The target is an HTH merR-type domain-containing protein from a Phycisphaerales bacterium.

Target sequence: MSSYTTVEAAAKLGTRPSTLLNAIFDRRIPAPPQRFGRAYVWTDLDIEQAAQILGLALGGNWADDDDPEV

Starting nanobody, numbered sequentially along the chain: QVQLVESGGGLAKPGGSLRLSCVATGTGFSLVVMGWYRQAPGKDRELVAEIYRSGSADYADSVKGRFTISRDDAKNAVYLQMSDLKSEDTAVYYCNIKSFSISGDWVELYDYWGQGTRVTVSS

This is the structural model for those sequences.
Amino acid sequence: MSSYTTVEAAAKLGTRPSTLLNAIFDRRIPAPPQRFGRAYVWTDLDIEQAAQILGLALGGNWADDDDPEV
Amino acid sequence: QVQLVESGGGLAKPGGSLRLSCVATGTGFSLVVMGWYRQAPGKDRELVAEIYRSGSADYADSVKGRFTISRDDAKNAVYLQMSDLKSEDTAVYYCNIKSFSISGDWVELYDYWGQGTRVTVSS
Repeated sequence: MSSYTTVEAAAKLGTRPSTLLNAIFDRRIPAPPQRFGRAYVWTDLDIEQAAQILGLALGGNWADDDDPEV
Repeated sequence: QVQLVESGGGLAKPGGSLRLSCVATGTGFSLVVMGWYRQAPGKDRELVAEIYRSGSADYADSVKGRFTISRDDAKNAVYLQMSDLKSEDTAVYYCNIKSFSISGDWVELYDYWGQGTRVTVSS
């Protein structure tokens, strides 16, 4: 099981850390349940869930099923 | 460092109203999510309402339609208008502000809590 920082998770999602954090705080995606101190700990599952909800690719064209990829 | 000052608690009769206020002071903070939690004696602290930077809000099922959360970012304040109060609403109410900072490759999350204001609803 791999663990990632928010910066690393954002990099895997092709987005900025602030985009992920704002999405969490706006309740658009669930927060990762694990923390280390004051930081989220992202798993592969957390990253996959964020990708699906936000319509972001994970290095393999994981665009959402309802919107055509342009 | 962020400091939270709560006010507006007190005694109310069933069916009455109270308005809670919370003002954040300090430097170097961003008010991303502001909210109210409550804790009745012998119970866990529970979410009452929270409001996002977008202005949208979430409420506990037990307070929907009776309580309204609002924020005033110019004053760094969050408010809870409580109406149609019930004895079940008796609790200590805590202001909560969630924030984050990004420093290079590192992100830190912050939770700030007020000291609480007591609300008592009794006949």

All structures and outcomes here reflect how a predictive model sees the interface, and none was measured in a lab.

## Mutant 1: F100E + D105V

So, F100E + D105V versus the starting design: the mutant is predicted to bind more weakly. In CDR3, an aromatic ring becomes an acid and an acid becomes a small hydrophobe. Neither design settles reliably on the target, so there are no contacts to explain the drop. The start remains the best design so far.

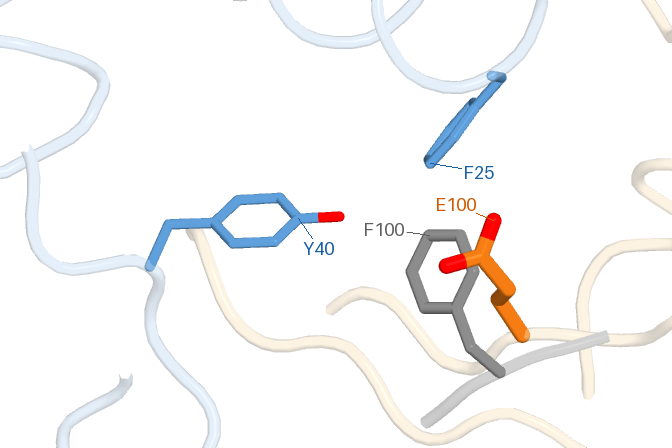
F100E near target F25 and Y40, with the old binder laid onto the new pose, the old side chain gray, the new one orange and target residues blue. Here and below, any dashes link polar atoms that lie close in one sampled model; the text goes by what most predictions agree on, which may be fewer bonds.

## Mutant 2: E50K + Y52R

When E50K + Y52R is applied, contact with the target should weaken. Both mutations make CDR2 more positive, one by reversing a charge and the other by replacing a ring. The placement is still uncertain, so I can't point to a particular repulsion. The pair is dropped.

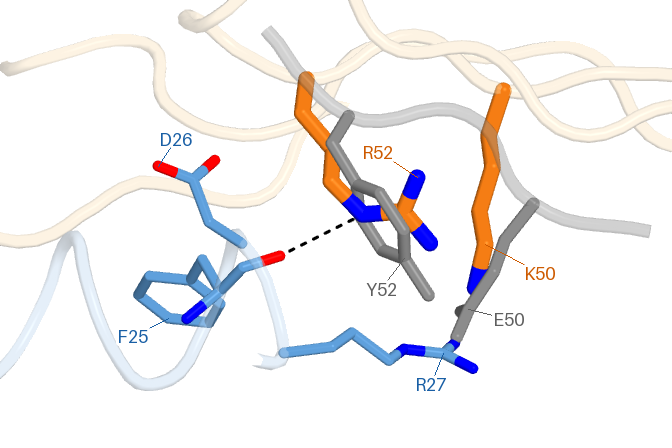
E50K and Y52R beside target F25, D26 and R27.

## Mutant 3: E50R + Y110H

Here is the call for E50R + Y110H: predicted binding is down. CDR2 position 50 again turns positive, while CDR3 position 110 gets a smaller, more polar ring. Two setbacks hint that reversing E50 is unhelpful, though each has a second mutation and neither has a trustworthy pose. The start stays.

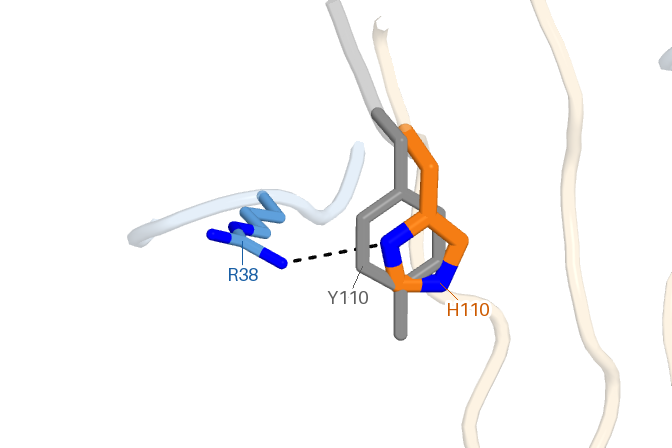
Y110H next to target R38.

## Mutant 4: F100I + Y110Q

From what the model says, F100I + Y110Q likely diminishes binding. CDR3 loses two aromatic rings, in exchange for a branched hydrophobe and a flexible amide. Flat rings are good at covering protein surface, but with no dependable docking, that explanation is only a guess. Neither mutation is kept.

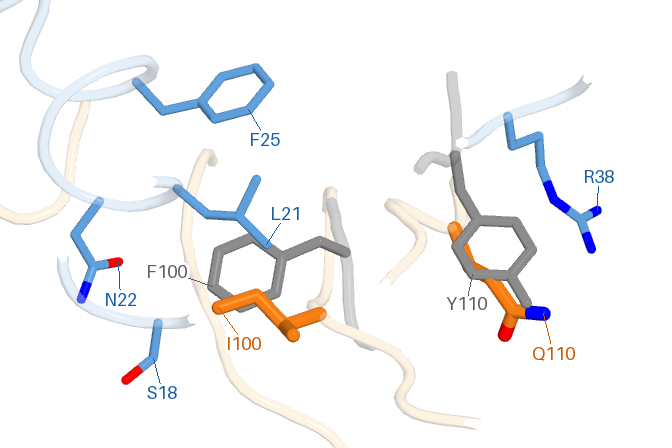
F100I and Y110Q with target S18, L21, N22, F25 and R38.

## Mutant 5: Y52E + D111N

Set against the best design so far, Y52E + D111N is expected to bind less tightly. CDR2 swaps a ring for a negative charge, and CDR3 loses a negative charge with little change in shape. The binding mode remains unresolved, leaving the cause open, and the start is retained.

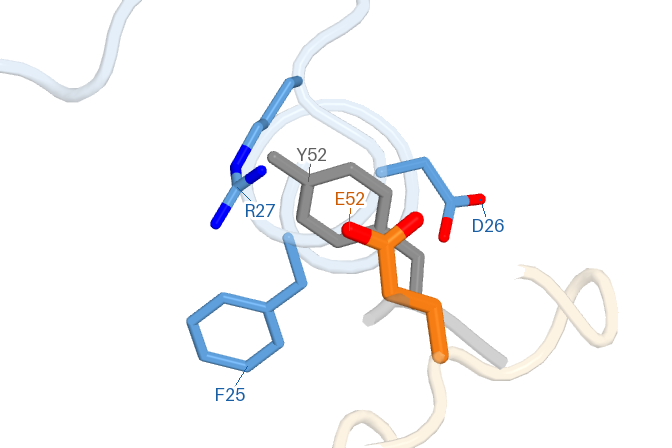
Y52E near target F25, D26 and R27.

## Mutant 6: K98R + F100L

With K98R + F100L in place, the interaction should get weaker. These CDR3 mutations are fairly conservative, since 98 stays positive and 100 stays hydrophobic. Keeping the general character is apparently not enough, though the model offers no reliable contacts to say why. Both are discarded.

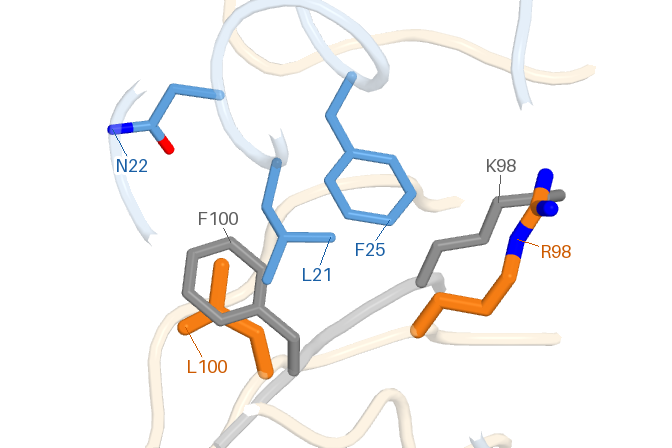
K98R and F100L with target L21, N22 and F25.

## Mutant 7: F100M + D105M

The call for F100M + D105M is that computed binding goes down. Two flexible, greasy methionines enter CDR3 without giving the nanobody a definite placement. Every mutant that has removed the ring at 100 has fared worse, although always with a partner mutation. We stay with the start.

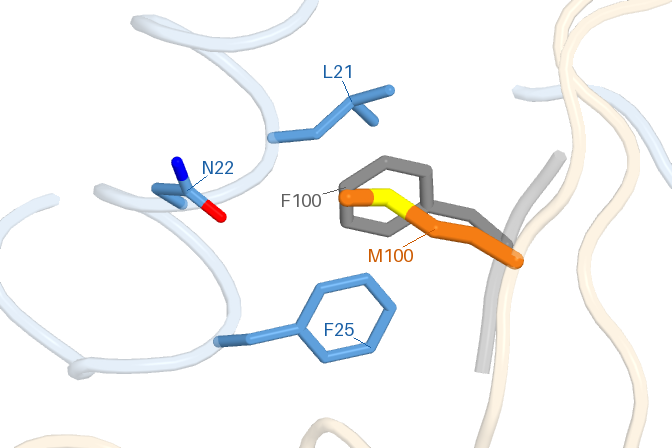
F100M beside target L21, N22 and F25.

## Mutant 8: Y52F + E108L

Going by the model, Y52F + E108L likely leaves binding about the same. CDR2 loses a hydroxyl but keeps its ring, and CDR3 trades an acid for a hydrophobe. A tie between two uncertain poses says little about either position, and the mutations are not carried forward.

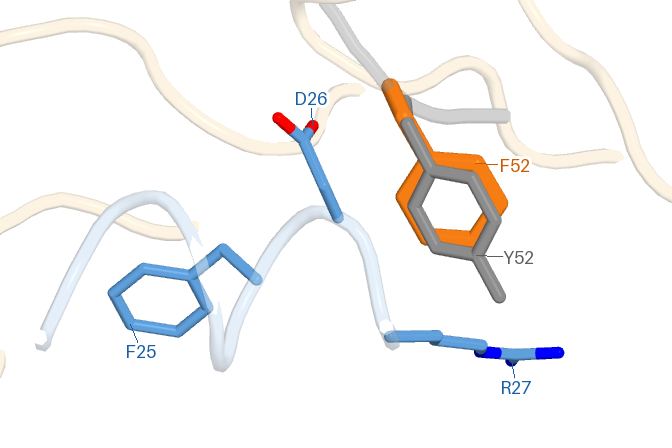
Y52F near target F25, D26 and R27.

## Mutant 9: E50L + I102L

Compared with the best design so far, E50L + I102L is predicted to be a weaker binder. The CDR2 acid becomes nonpolar, and CDR3 position 102 changes only its branching. There is again no firm interface to read, but none of the three replacements for E50 has come with a gain. The start holds.

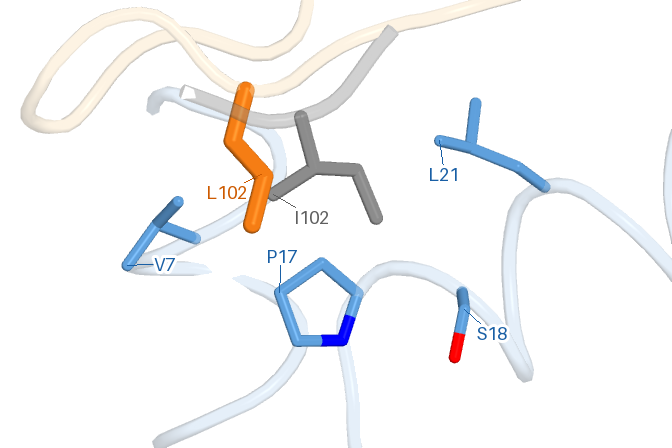
I102L with target V7, P17, S18 and L21.

## Mutant 10: V33L + F100Y

When V33L + F100Y is applied, contact with the target should strengthen greatly. A defined pose now appears where there was none. In CDR1, L33 rests against target F25. In CDR3, Y100 lies against target L21 and F25 and hydrogen bonds to target N22.

Tyrosine plausibly suits this helical patch because its ring covers the hydrophobic residues while its hydroxyl can engage a polar neighbor. Leucine reaches farther than valine, which may help it meet the target's ring. The two arrive together, so they share the credit, and this becomes the best design so far.

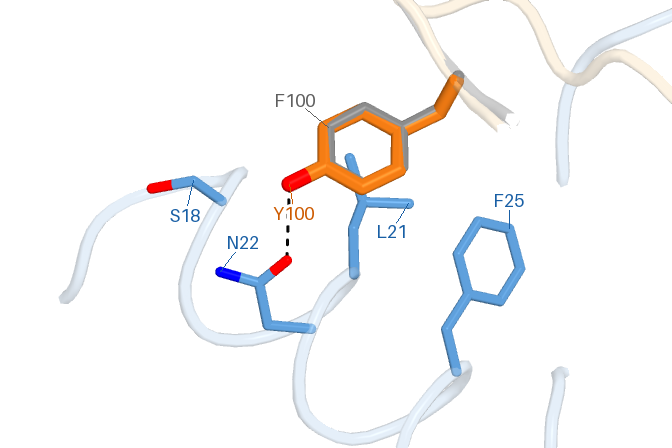
F100Y among target S18, L21, N22 and F25.

## Mutant 11: S54N + K98E

Here is the call for S54N + K98E: predicted binding is far down. Beforehand, S54 in CDR2 has no consistent target contact, and K98 in CDR3 only grazes target F25 and R27. Afterward, the pose itself is no longer dependable. An acid near an arginine sounds attractive, but no benefit shows, and such light contacts don't explain so large a loss. Mutant 10 stays.

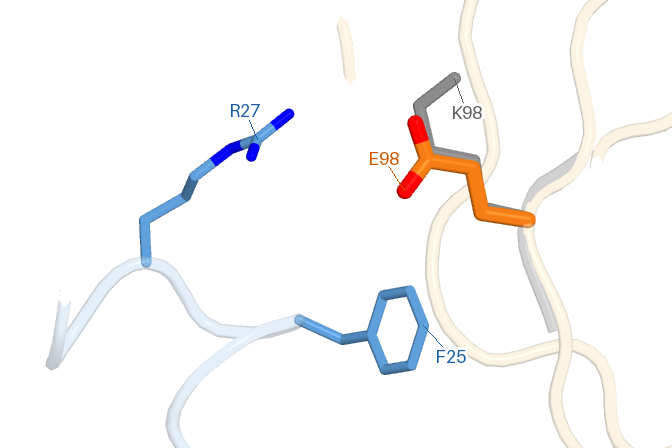
K98E near target F25 and R27.

## Mutant 12: G28S + W106I

From what the model says, G28S + W106I likely enhances binding. Neither CDR1 position 28 nor CDR3 position 106 touches the target consistently, before or after, so contacts don't account for it. Replacing a flexible glycine and a bulky tryptophan might alter how the loops sit, but that is speculation. Both mutations are carried forward.

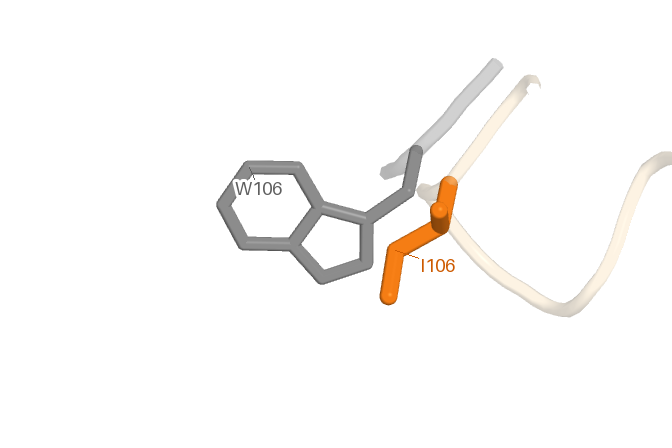
W106I, with the old binder laid onto the new pose and no target residue close enough to draw.

## Mutant 13: F29V + L109I

So, F29V + L109I versus the best design so far: the mutant is predicted to bind tighter. CDR1 position 29 has no lasting target contact with either side chain. In CDR3, L109 sits against target R35, R38 and Y40, with a backbone-to-backbone hydrogen bond to R38. I109 keeps all of that and also reaches target F25, while binder L33 regains a contact with F25 that had lapsed.

Isoleucine branches close to the backbone and favors extended conformations, which may suit a residue pairing with the target's loop. F29V could also contribute indirectly. Both are kept in the new best design so far.

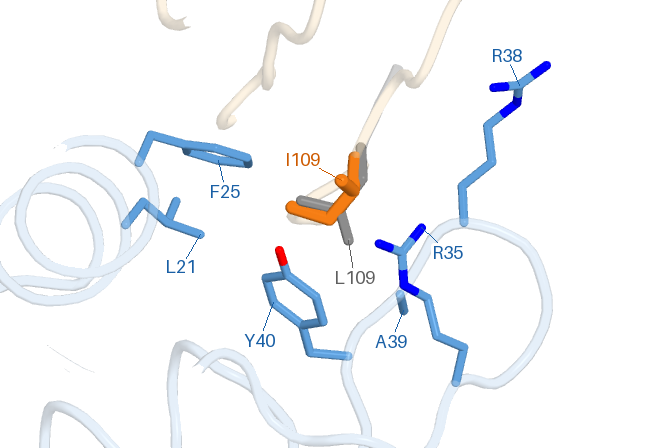
L109I surrounded by target L21, F25, R35, R38, A39 and Y40.

## Mutant 14: R53K + K98E

With R53K + K98E applied, the interface should weaken. In CDR2, R53 leans on target N22 and hydrogen bonds to it, whereas K53 just brushes target D26. Position 98 touches target F25 as either residue. Elsewhere, binder L33 loses target F25 and binder I109 loses target R35. Lysine keeps the charge but lacks arginine's reach and flat hydrogen-bonding head, which may be part of the cost. Mutant 13 stays.

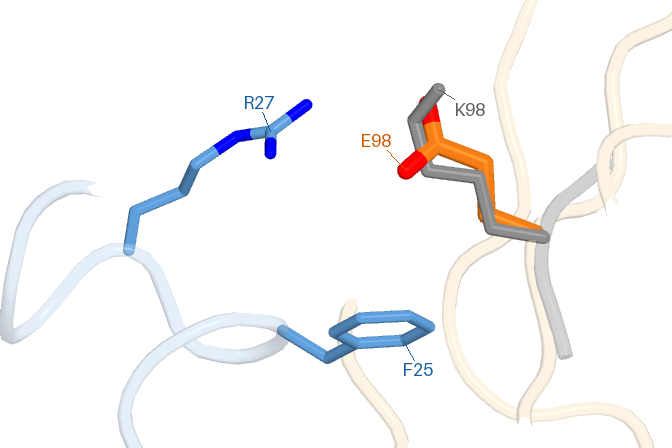
K98E beside target F25 and R27.

## Mutant 15: R53K + S54N

The call for R53K + S54N is that modelled binding falls sharply. K53 gives up target N22 and makes a backbone-to-backbone hydrogen bond with target F25. Unlike the serine, N54 touches target D26 and hydrogen bonds to its backbone.

The neighbors rearrange too. Binder Y52 moves from target D26 to F25, and target R27 swaps its salt bridge from binder E50 to binder D58. Binder K98 ends up close to the like charge of target R35. My reading is that CDR2 shifts into a poorer fit that the new bonds can't pay for. The pair is dropped.

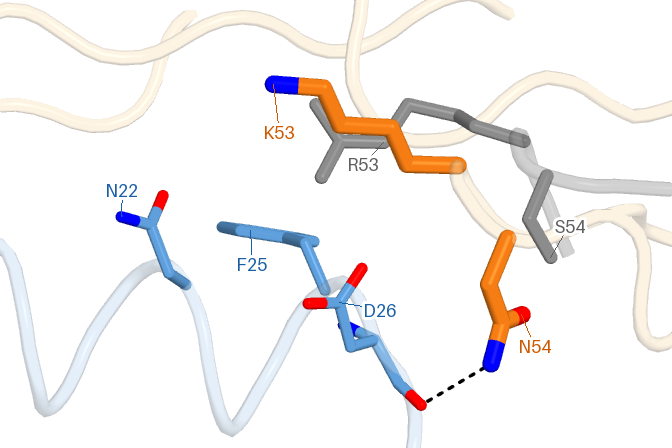
R53K and S54N with target N22, F25 and D26.

## Mutant 16: S54N + S99T

According to the model, S54N + S99T likely diminishes binding a great deal. N54 again bonds to the backbone of target D26, while CDR3 position 99 only skims target F25 either way. Binder R53 gains contact and a backbone hydrogen bond with F25, plus a salt bridge to D26.

However, binder V32 loses target F25, binder Y52 loses target D26, and the bridge from binder E50 to target R27 breaks. All three mutants carrying S54N do much worse, which suggests that asparagine disturbs CDR2, although it is never tested alone. Mutant 13 is retained.

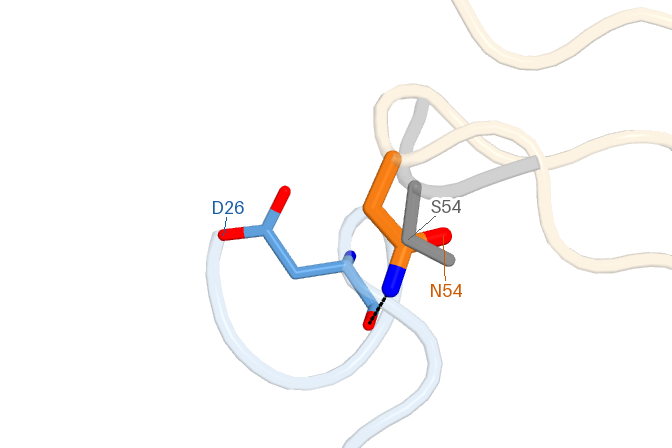
S54N near target D26, with the old binder laid onto the new pose.

## Mutant 17: K98E + Y100F

Next to the best design so far, K98E + Y100F is expected to bind more weakly. E98 still touches target F25, and F100 still covers target L21 and F25, but the hydrogen bond from position 100 to target N22 is gone. That fits a useful role for the tyrosine hydroxyl. K98E also appears in two other weaker mutants, though, so the blame can't be assigned. Neither is kept.

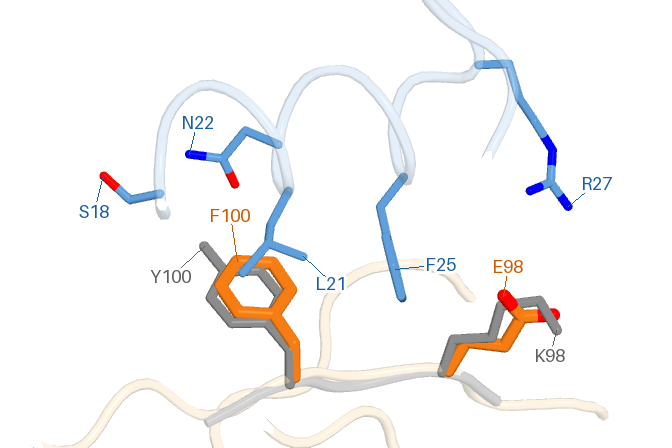
K98E and Y100F with target S18, L21, N22, F25 and R27.

## Mutant 18: R53K + Y110R

When R53K + Y110R is applied, contact with the target should weaken considerably. K53 again loses target N22 and has only a faint contact with target D26. Y110 lies against target R38, and R110 stays there but brings positive charge up to positive charge. An aromatic ring is a natural partner for arginine, so repulsion probably adds to the lost hydrogen bond. Mutant 13 holds.

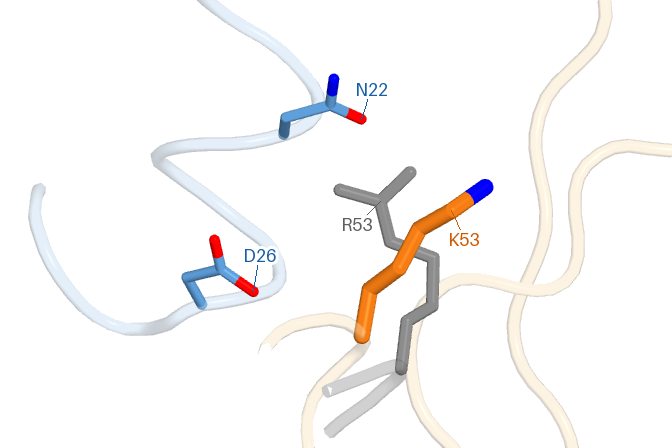
R53K near target N22 and D26.

## Mutant 19: R53Q + I109D

Here is the call for R53Q + I109D: predicted binding is way down. R53 had held target N22, and I109 had spanned target F25, R35, R38 and Y40. The mutant has no reliable placement at all. Despite the nearby arginines, position 109 seems to need nonpolar bulk that aspartate cannot supply, and the shorter, neutral Q53 may also hurt. Both are discarded.

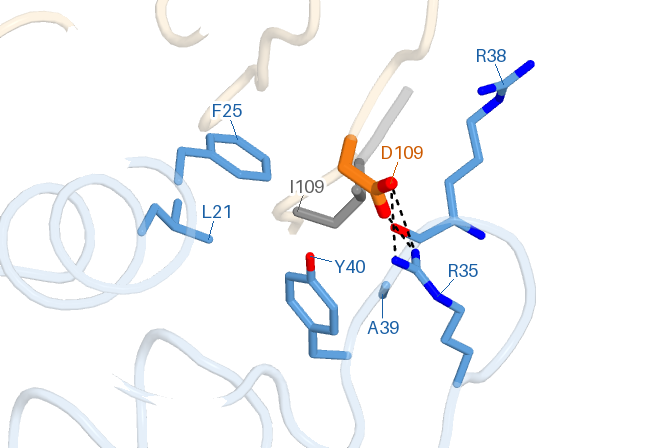
I109D among target L21, F25, R35, R38, A39 and Y40.

## What this target wants

The best design overall is mutant 13, carrying G28S + F29V + V33L + F100Y + W106I + L109I. It is predicted to bind far better than the start, with moderate confidence in the interface.

Its sequence: QVQLVESGGGLAKPGGSLRLSCVATGTSVSLVLMGWYRQAPGKDRELVAEIYRSGSADYADSVKGRFTISRDDAKNAVYLQMSDLKSEDTAVYYCNIKSYSISGDIVEIYDYWGQGTRVTVSS

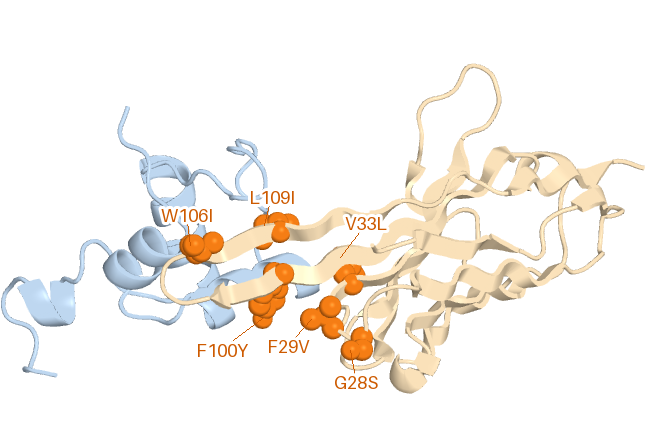
The whole final complex, with the target pale blue, the binder pale orange and side chains that differ from the start as orange spheres.

The predictions favor nonpolar cover around target F25, supplied by binder V32, L33, Y100, I109 and the side chain of K98. At 100 they favor tyrosine, which covers target L21 and F25 while bonding to N22. At 109 they favor a branched hydrophobe that links F25 to the target loop bearing R35, R38 and Y40, with its backbone paired to R38.

Binder I102 adds hydrophobic contact with target P17, S18 and L21, and binder V107 with target T6 and L21. Binder E108 and the ring of Y110 lie against target R38. In CDR2, the favored set is an acid at 50 to pair with target R27, an aromatic at 52 over target D26 and R27, arginine at 53 for target N22, and serine at 54.

Since every mutation comes with a partner, the warnings are inferences. The predictions disfavor removing the acid at 50 or the ring at 100, replacing R53 even with lysine, asparagine at 54, acids at 98 or 109, and positive charge at 110. New hydrogen bonds do not appear to help when they come at the expense of the existing fit.